A lone arginine stood among the hydrophobic side chains on the strands of our binding site, with helices supplying much of the remaining surface. The target was a type II toxin-antitoxin system RelE/ParE family toxin from Gammaproteobacteria. Every structure here was predicted, and every effect came from comparing computed interfaces, with nothing measured.

The target sequence was: MMRVIYLESYQLSMELVIEHNASRHPENLPGHIDKLSEIQAAFETQVTENPKSCPVNYDLERYFGLQFREYHKDGYRILYRVDDSKAVIVTFIFMSQFQKTSRLLEQFVFRR

The starting minibinder, 67 residues long, was: MEELLKIADEDPDAVELFILFIAIGQDNGKSSEEILKIQEENIPKVKKKDKKPFKRLVKIYKKFIRQ

Computed backbone of the complex, before any changes:
């Protein structure tokens, strides 16, 4: 059974999605958190059962020399890799179609 | 910052790619200078529609990390 590893970049990106929703719709925060938990649980179920079922992003493979795969559900995207040698699934980024990329720039670029 | 926000509104795919280089690089323990070098080396591989805004983002990042 493969383990799912959540890297710091994934955790930060998830926090940004939560913060964005909370700033715009604080009254709905518990419902938004439940939704994100459902997405993550569905992701885990799918990739632990069939790790290579999600499409490879071939542009990223060209850039990094590694097969990055993307899980898509309900307007959210999770970028991950399968590390066969360690029997782990490594997650890199949680993205939302509802969040502008400018927020990601602020956190990943300017938080030095 | 204002220039970056404009690019993010007009060329979101290029901004997403730019951020992915940073996020993945940081996860692999790369410094900002190492990430910049990797981004610059990969400019020729960037899709035609995204190449110009990606180059602009790299230029801005270069100035930022060296101030």
């Amino acid at each position: 059974m493969m383990r799912v590893i959540y890297l710091e970049s994934y955790q930060l990106s998830m926090e940004l999605v939560i913060e964005h929703n909370a700033s715009r719709h604080p009254e709905n925060l518990p419902g938004h958190i439940d939704k994100l938990s459902e997405i993550q649980a569905a992701f885990e179920t799918q990739v632990t059962e069939n790790p290579k079922s999600c499409p490879v992003n071939y542009d990223l493979e060209r850039y990094f020399g590694l097969q990055f795969r993307e899980y898509h559900k309900d307007g959210y995207r999770i970028l991950y890799r399968v590390d066969d040698s360690k029997a782990v699934i490594v997650t890199f980024i949680f993205m939302s179609q509802f969040q502008k990329t400018s927020r990601l720039l602020e956190q990943f670029v300017f938080r030095r | 910052m204002e220039e970056l926000l404009k690019i993010a509104d007009e060329d979101p795919d290029a901004v997403e790619l730019f951020i992915l280089f940073i996020a993945i690089g940081q996860d692999n323990g790369k410094s900002s200078e190492e990430i910049l070098k990797i981004q610059e080396e990969n400019i020729p591989k960037v899709k035609k529609k995204d190449k110009k805004p990606f180059k602009r983002l790299v230029k801005i990042y270069k100035k930022f990390i060296r101030q």

Its second helix lay along the site. Each variant was made from the best design so far, which I'll call the reference, and compared with it.

The first variant put histidine in place of Ile24, a helix 2 residue that touched the target's Phe64, Phe68 and Phe92. In silico, affinity rose sharply, and this became the reference. Histidine kept Phe64 and Phe92 but left Phe68. The binder's Leu20 and Ala23 now also reached Phe92, and the Ala23 backbone hydrogen-bonded to target Ser9. Removing the branched isoleucine may have let the helix settle more snugly.

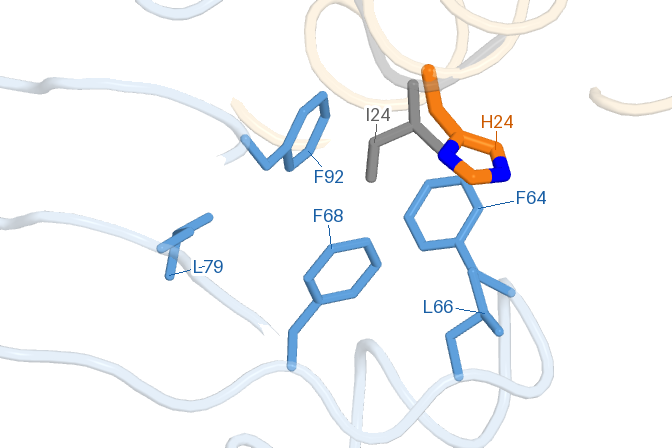
Histidine (orange) in place of Ile24 (gray), with target residues including Phe64, Phe68 and Phe92 in blue. Dashes in these pictures mark polar contacts in a single prediction; the discussion ignores those that don't recur across predictions.

Next came methionine in place of Glu16, tyrosine in place of Leu20, isoleucine back at 24, and valine in place of the binder's own Phe64, in helix 4. On the target, Glu16 had paired with Arg77, Leu20 had nestled among Leu60, Phe64, Leu79, Phe92 and Ile93, and the phenylalanine had met Phe110. As a binder, this was predicted to be far inferior to the reference. The salt bridge vanished, and positions 20, 23 and 24 lost Phe92. Undoing the histidine probably contributed, though the substitutions weren't separated.

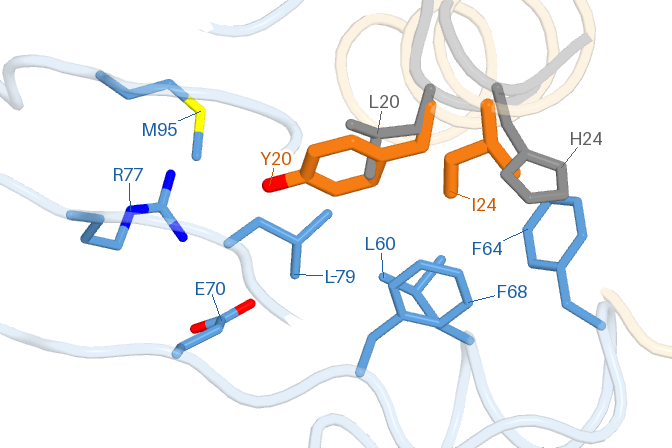
Tyrosine in place of Leu20 and isoleucine in place of His24, near target Leu60, Phe64, Phe68 and Leu79.

Then we had alanine in place of Val15, which rested in helix 2 against the target's Thr101 and Leu105. The modelled complex was more stable, and the alanine was carried forward. It only grazed Thr101, but binder Asp9 gained contact with target Lys100 and hydrogen bonds to Ser102. Perhaps a smaller side chain made that neighbouring approach easier.

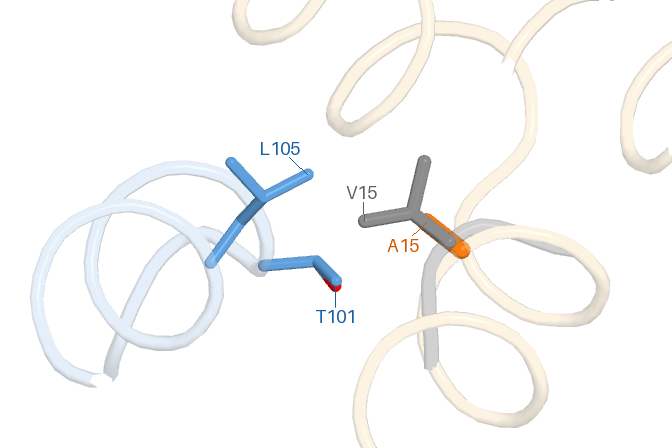
Alanine in place of Val15, beside target Thr101 and Leu105.

Farther along helix 2, leucine went in place of Phe21, whose ring lay against the target's Tyr63 and Phe64. Computed affinity fell, so the reference stayed. Leucine held Phe64 but lost Tyr63, suggesting that a broad aromatic ring spanned this pair better.

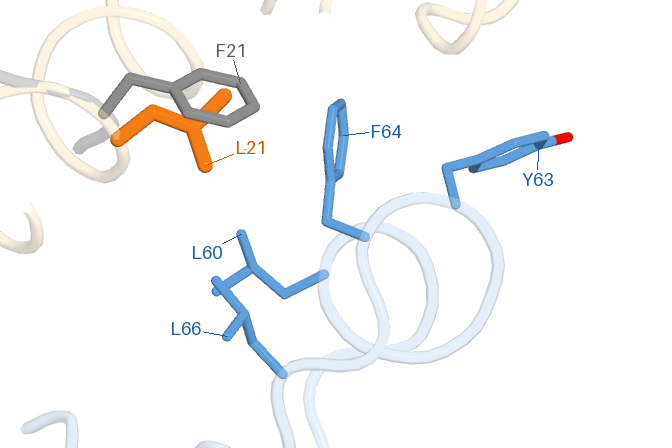
Leucine in place of Phe21, near target Tyr63 and Phe64.

The following variant had glutamine in place of both Phe18 and Asn28 in helix 2, with glutamate in place of Ile60 and valine in place of Phe64 in helix 4. Phe18 had touched target Leu105, and binder Phe64 had touched Val109 and Phe110; the others had no steady partner. Predicted binding was superior to the reference, and all four substitutions were kept. Gln18 still met Leu105, Val64 retained Phe110, and positions 28 and 60 stayed out of contact. Elsewhere, binder Met1 gained target Val109 and Lys45 gained Arg62, while Asp9 lost some contacts. These shifts didn't clearly explain the gain or single out a substitution.

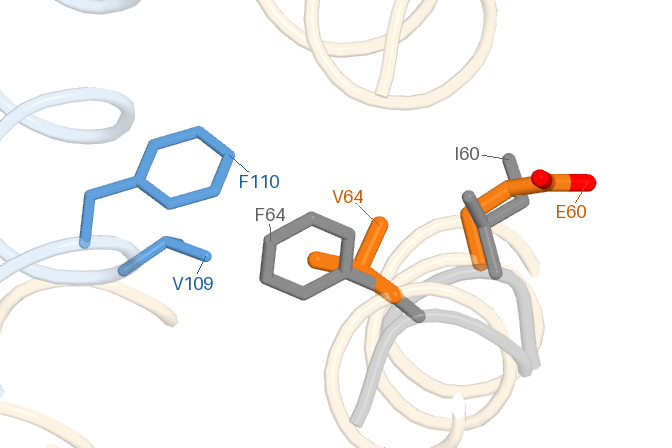
Valine in place of binder Phe64 and glutamate in place of Ile60, with target Val109 and Phe110.

In a binder loop, glutamine went in place of Lys47, which formed a salt bridge with target Asp59 and a backbone hydrogen bond to Tyr63. The complex was expected to be about as stable as before, and the lysine stayed. Glutamine lost both interactions but hydrogen-bonded to Asp59, which may have compensated.

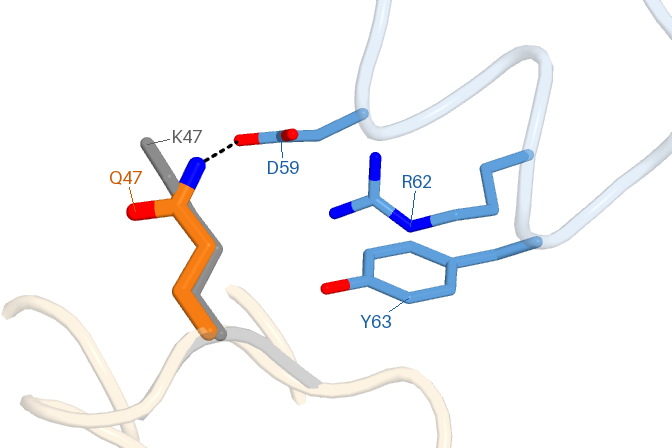
Glutamine in place of Lys47, with target Asp59, Arg62 and Tyr63.

Another variant combined alanine in place of both Ile19 and Asp27, arginine in place of Phe21, and methionine in place of Leu57 in helix 4. On the target, Ile19 had touched Leu104, Leu105 and Phe108, Phe21 had covered Tyr63 and Phe64, and Leu57 had brushed Leu105. Asp27 had hydrogen-bonded to Ser9 and paired with Arg111. In silico, the combination lowered affinity, and it was set aside. Ala19 lost Phe108 and Ala27 lost those polar links, while Arg21 and Met57 kept their predecessors' partners. Either truncation could have mattered, as could putting a charge against the aromatic pair.

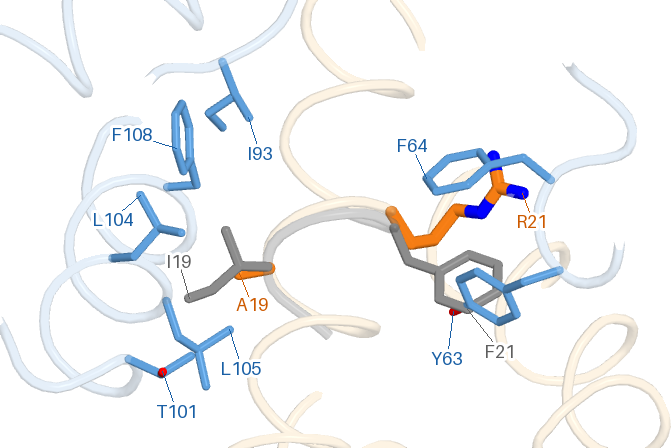
Alanine in place of Ile19 and arginine in place of Phe21, near target Tyr63, Phe64, Leu104, Leu105 and Phe108.

Now consider asparagine in place of His24, which contacted the target's Phe64 and Phe92. For binding, the prediction put it on par with the reference, which kept histidine. Asparagine met the same rings, so this position apparently needed no ring of its own. Both residues were polar and lacked isoleucine's branch next to the backbone, and either property might have helped.

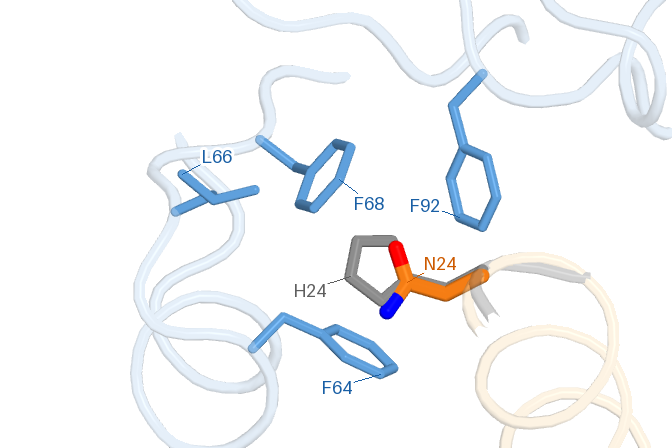
Asparagine in place of His24, with target Phe64, Leu66, Phe68 and Phe92.

The next variant carried tyrosine in place of Glu16 and valine in place of Gln26, plus, in helix 3, methionine in place of Asn42 and histidine in place of Lys45. Glu16 had paired with target Arg77, and Gln26 had hydrogen-bonded to Arg111 and the Phe108 backbone. Asn42 had skimmed target Tyr63, while Lys45 lay along Arg62 and Tyr63. The modelled complex was less stable, and the reference stood. Tyr16 kept target Met95 without the salt bridge, Val26 touched Arg112, Met42 leaned on Tyr63, and His45 retained only a backbone bond to Arg62. The new packing presumably couldn't repay the lost polar interactions.

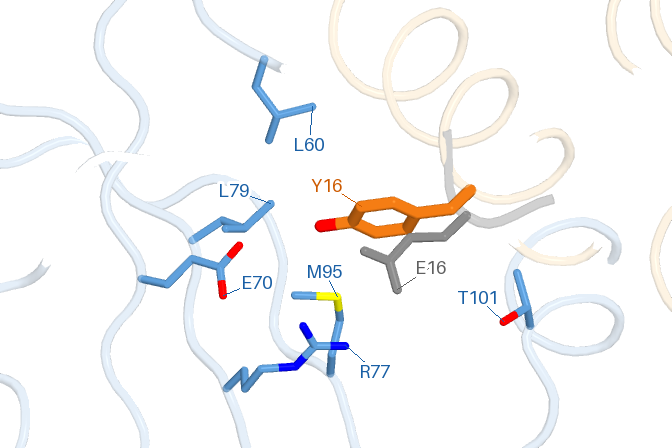
Tyrosine in place of Glu16, near target Arg77 and Met95.

Phenylalanine then went in place of Ala23, where helix 2 faced the target's Phe92 and Phe108 and its backbone bonded to Ser9. Predicted binding was far inferior to the reference, so alanine remained. The ring reached additional target residues, Leu12, Ser13 and Ile93, but the Ser9 bond disappeared, and binder Ile22 and Gln26 lost their links to Phe108. Despite touching more, the ring probably wedged the helix out of position.

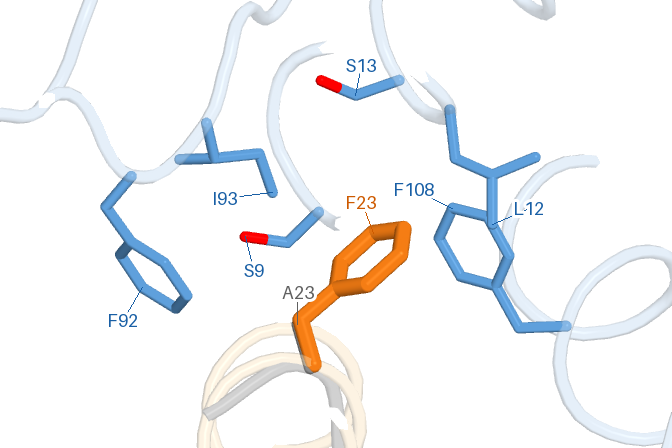
Phenylalanine in place of Ala23, among target Ser9, Leu12, Ser13, Phe92, Ile93 and Phe108.

Then came phenylalanine back in place of Gln18, leucine in place of Phe21, asparagine in place of His24, and alanine in place of Asn42. On the target, Gln18 had met Leu105, Phe21 and His24 had together covered Tyr63, Phe64 and Phe92, and Asn42 had grazed Tyr63. Computed affinity dropped, and none was kept. Positions 18 and 24 held their partners, while Leu21 and Ala42 missed Tyr63. Leucine was a plausible cause, having been unfavorable alone.

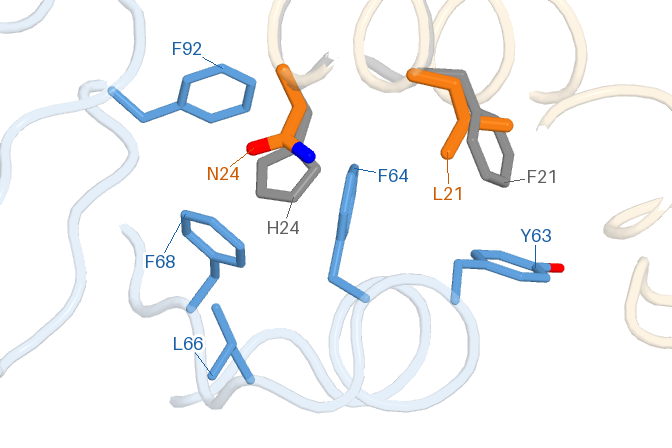
Asparagine in place of His24 and leucine in place of Phe21, near target Tyr63, Phe64 and Phe92.

Over in helix 1, leucine went in place of Ala8, which sat against target Ser102. The complex was predicted to be much less stable, leaving the reference unchanged. Leucine kept Ser102 and added Leu105, so the contacts alone didn't explain the drop. There may have been too little room for it.

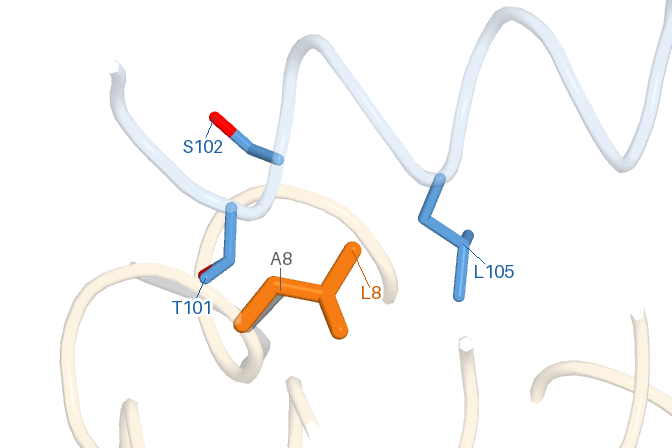
Leucine in place of Ala8, beside target Thr101, Ser102 and Leu105.

Back in helix 2, isoleucine went in place of Leu20, within the target's hydrophobic patch of Leu60, Phe64, Leu79, Phe92 and Ile93. In silico, affinity hardly changed, and leucine stayed. Isoleucine lost Ile93, but binder Ala23 picked it up, suggesting that the patch could accommodate a different hydrophobic shape.

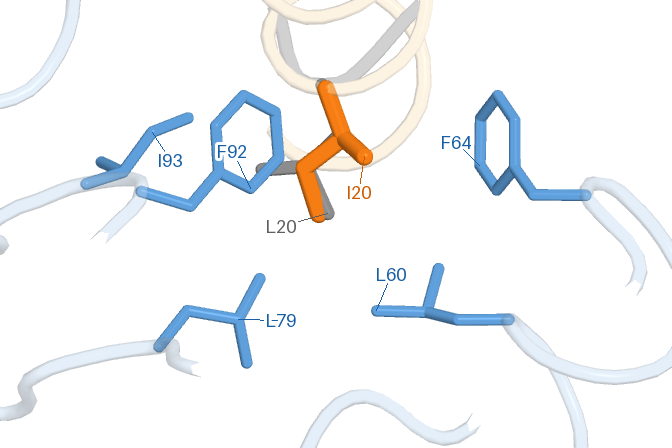
Isoleucine in place of Leu20, among target Leu60, Phe64, Leu79, Phe92 and Ile93.

Threonine in place of Ser31 changed a binder loop residue with no lasting target contact. Expected binding was on par with the reference, which was retained. Threonine found no partner either, probably leaving its extra methyl group with little to affect.

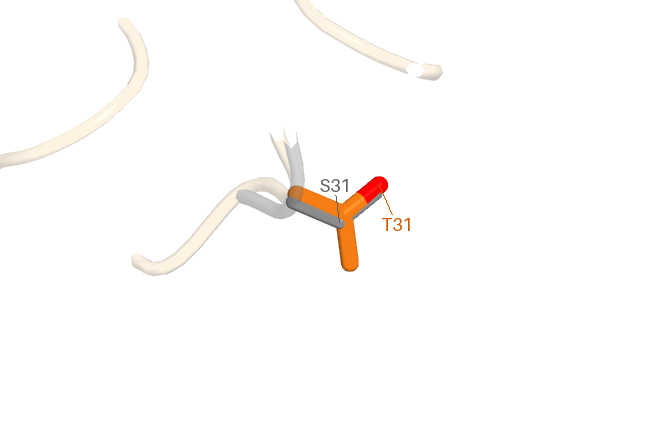
Threonine in place of Ser31, with no target residue near enough to draw.

Phenylalanine in place of Leu20 brought a ring to the hydrophobic patch around target Leu60, Leu79 and Phe92. The modelled complex was about as stable as before, and the reference held. The ring kept all of leucine's partners and added target Met95, while binder Ala23 and Lys47 lost backbone hydrogen bonds. Those changes may have cancelled out.

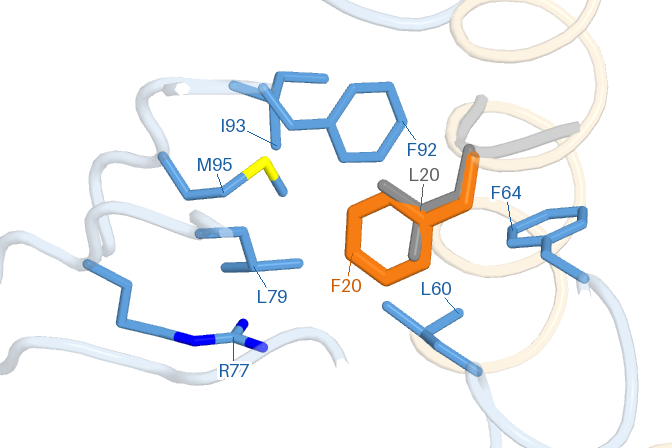
Phenylalanine in place of Leu20, near target Leu60, Leu79, Phe92 and Met95.

Phenylalanine also went in place of Asp27 in helix 2. The aspartate had touched target Leu7 and bonded with Ser9 and Arg111, though it lay near the like-charged Glu8. Computed affinity was lower, so aspartate stayed. The ring met target Leu7, Val90 and Phe92, but the polar bonds disappeared and binder Leu20 and Ala23 lost Phe92. Those losses apparently outweighed any relief from charge repulsion.

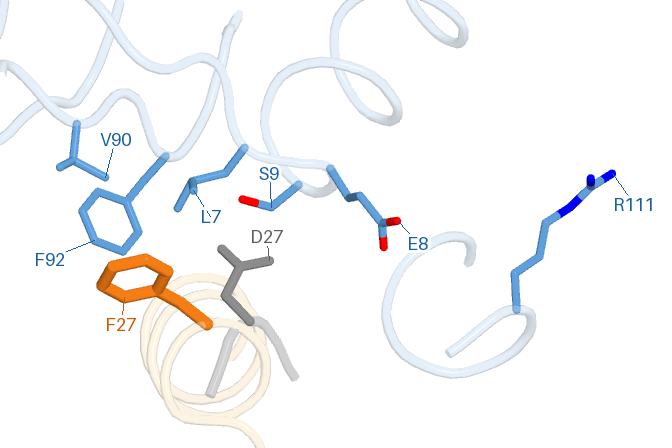
Phenylalanine in place of Asp27, with target Leu7, Glu8, Ser9, Val90, Phe92 and Arg111.

The best design overall therefore carried Ala15, Gln18, His24, Gln28, Glu60 and Val64. Its predicted binding ranked far above the start, and its interface was modelled with confidence.

Its sequence was: MEELLKIADEDPDAAELQILFIAHGQDQGKSSEEILKIQEENIPKVKKKDKKPFKRLVKEYKKVIRQ

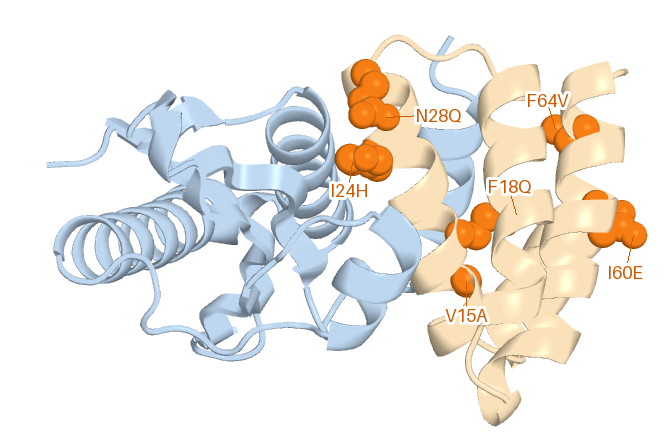
The final complex, with the target pale blue, the binder pale orange, and side chains differing from the start as orange spheres.

So what did this target want? The predictions favored an interface carried by helix 2, with a hydrophobic middle: Ile19 against target Leu104, Leu105 and Phe108, leucine, isoleucine or phenylalanine at 20, and Phe21 across target Tyr63 and Phe64. They favored small side chains at binder positions 8, 15 and 23, and histidine or asparagine at 24.

Polar contacts flanked that middle. Binder Asp27 engaged target Ser9 and Arg111, while Glu16 paired with Arg77 and Gln26 bonded to Arg111, although Glu16 and Gln26 were changed only in combinations. Loop positions 31 and 47 tolerated the polar substitutions tried. What the predictions argued against was bulk at 8 or 23, isoleucine at 24, leucine at 21, and trading the flanking polar bonds for more hydrophobic contact.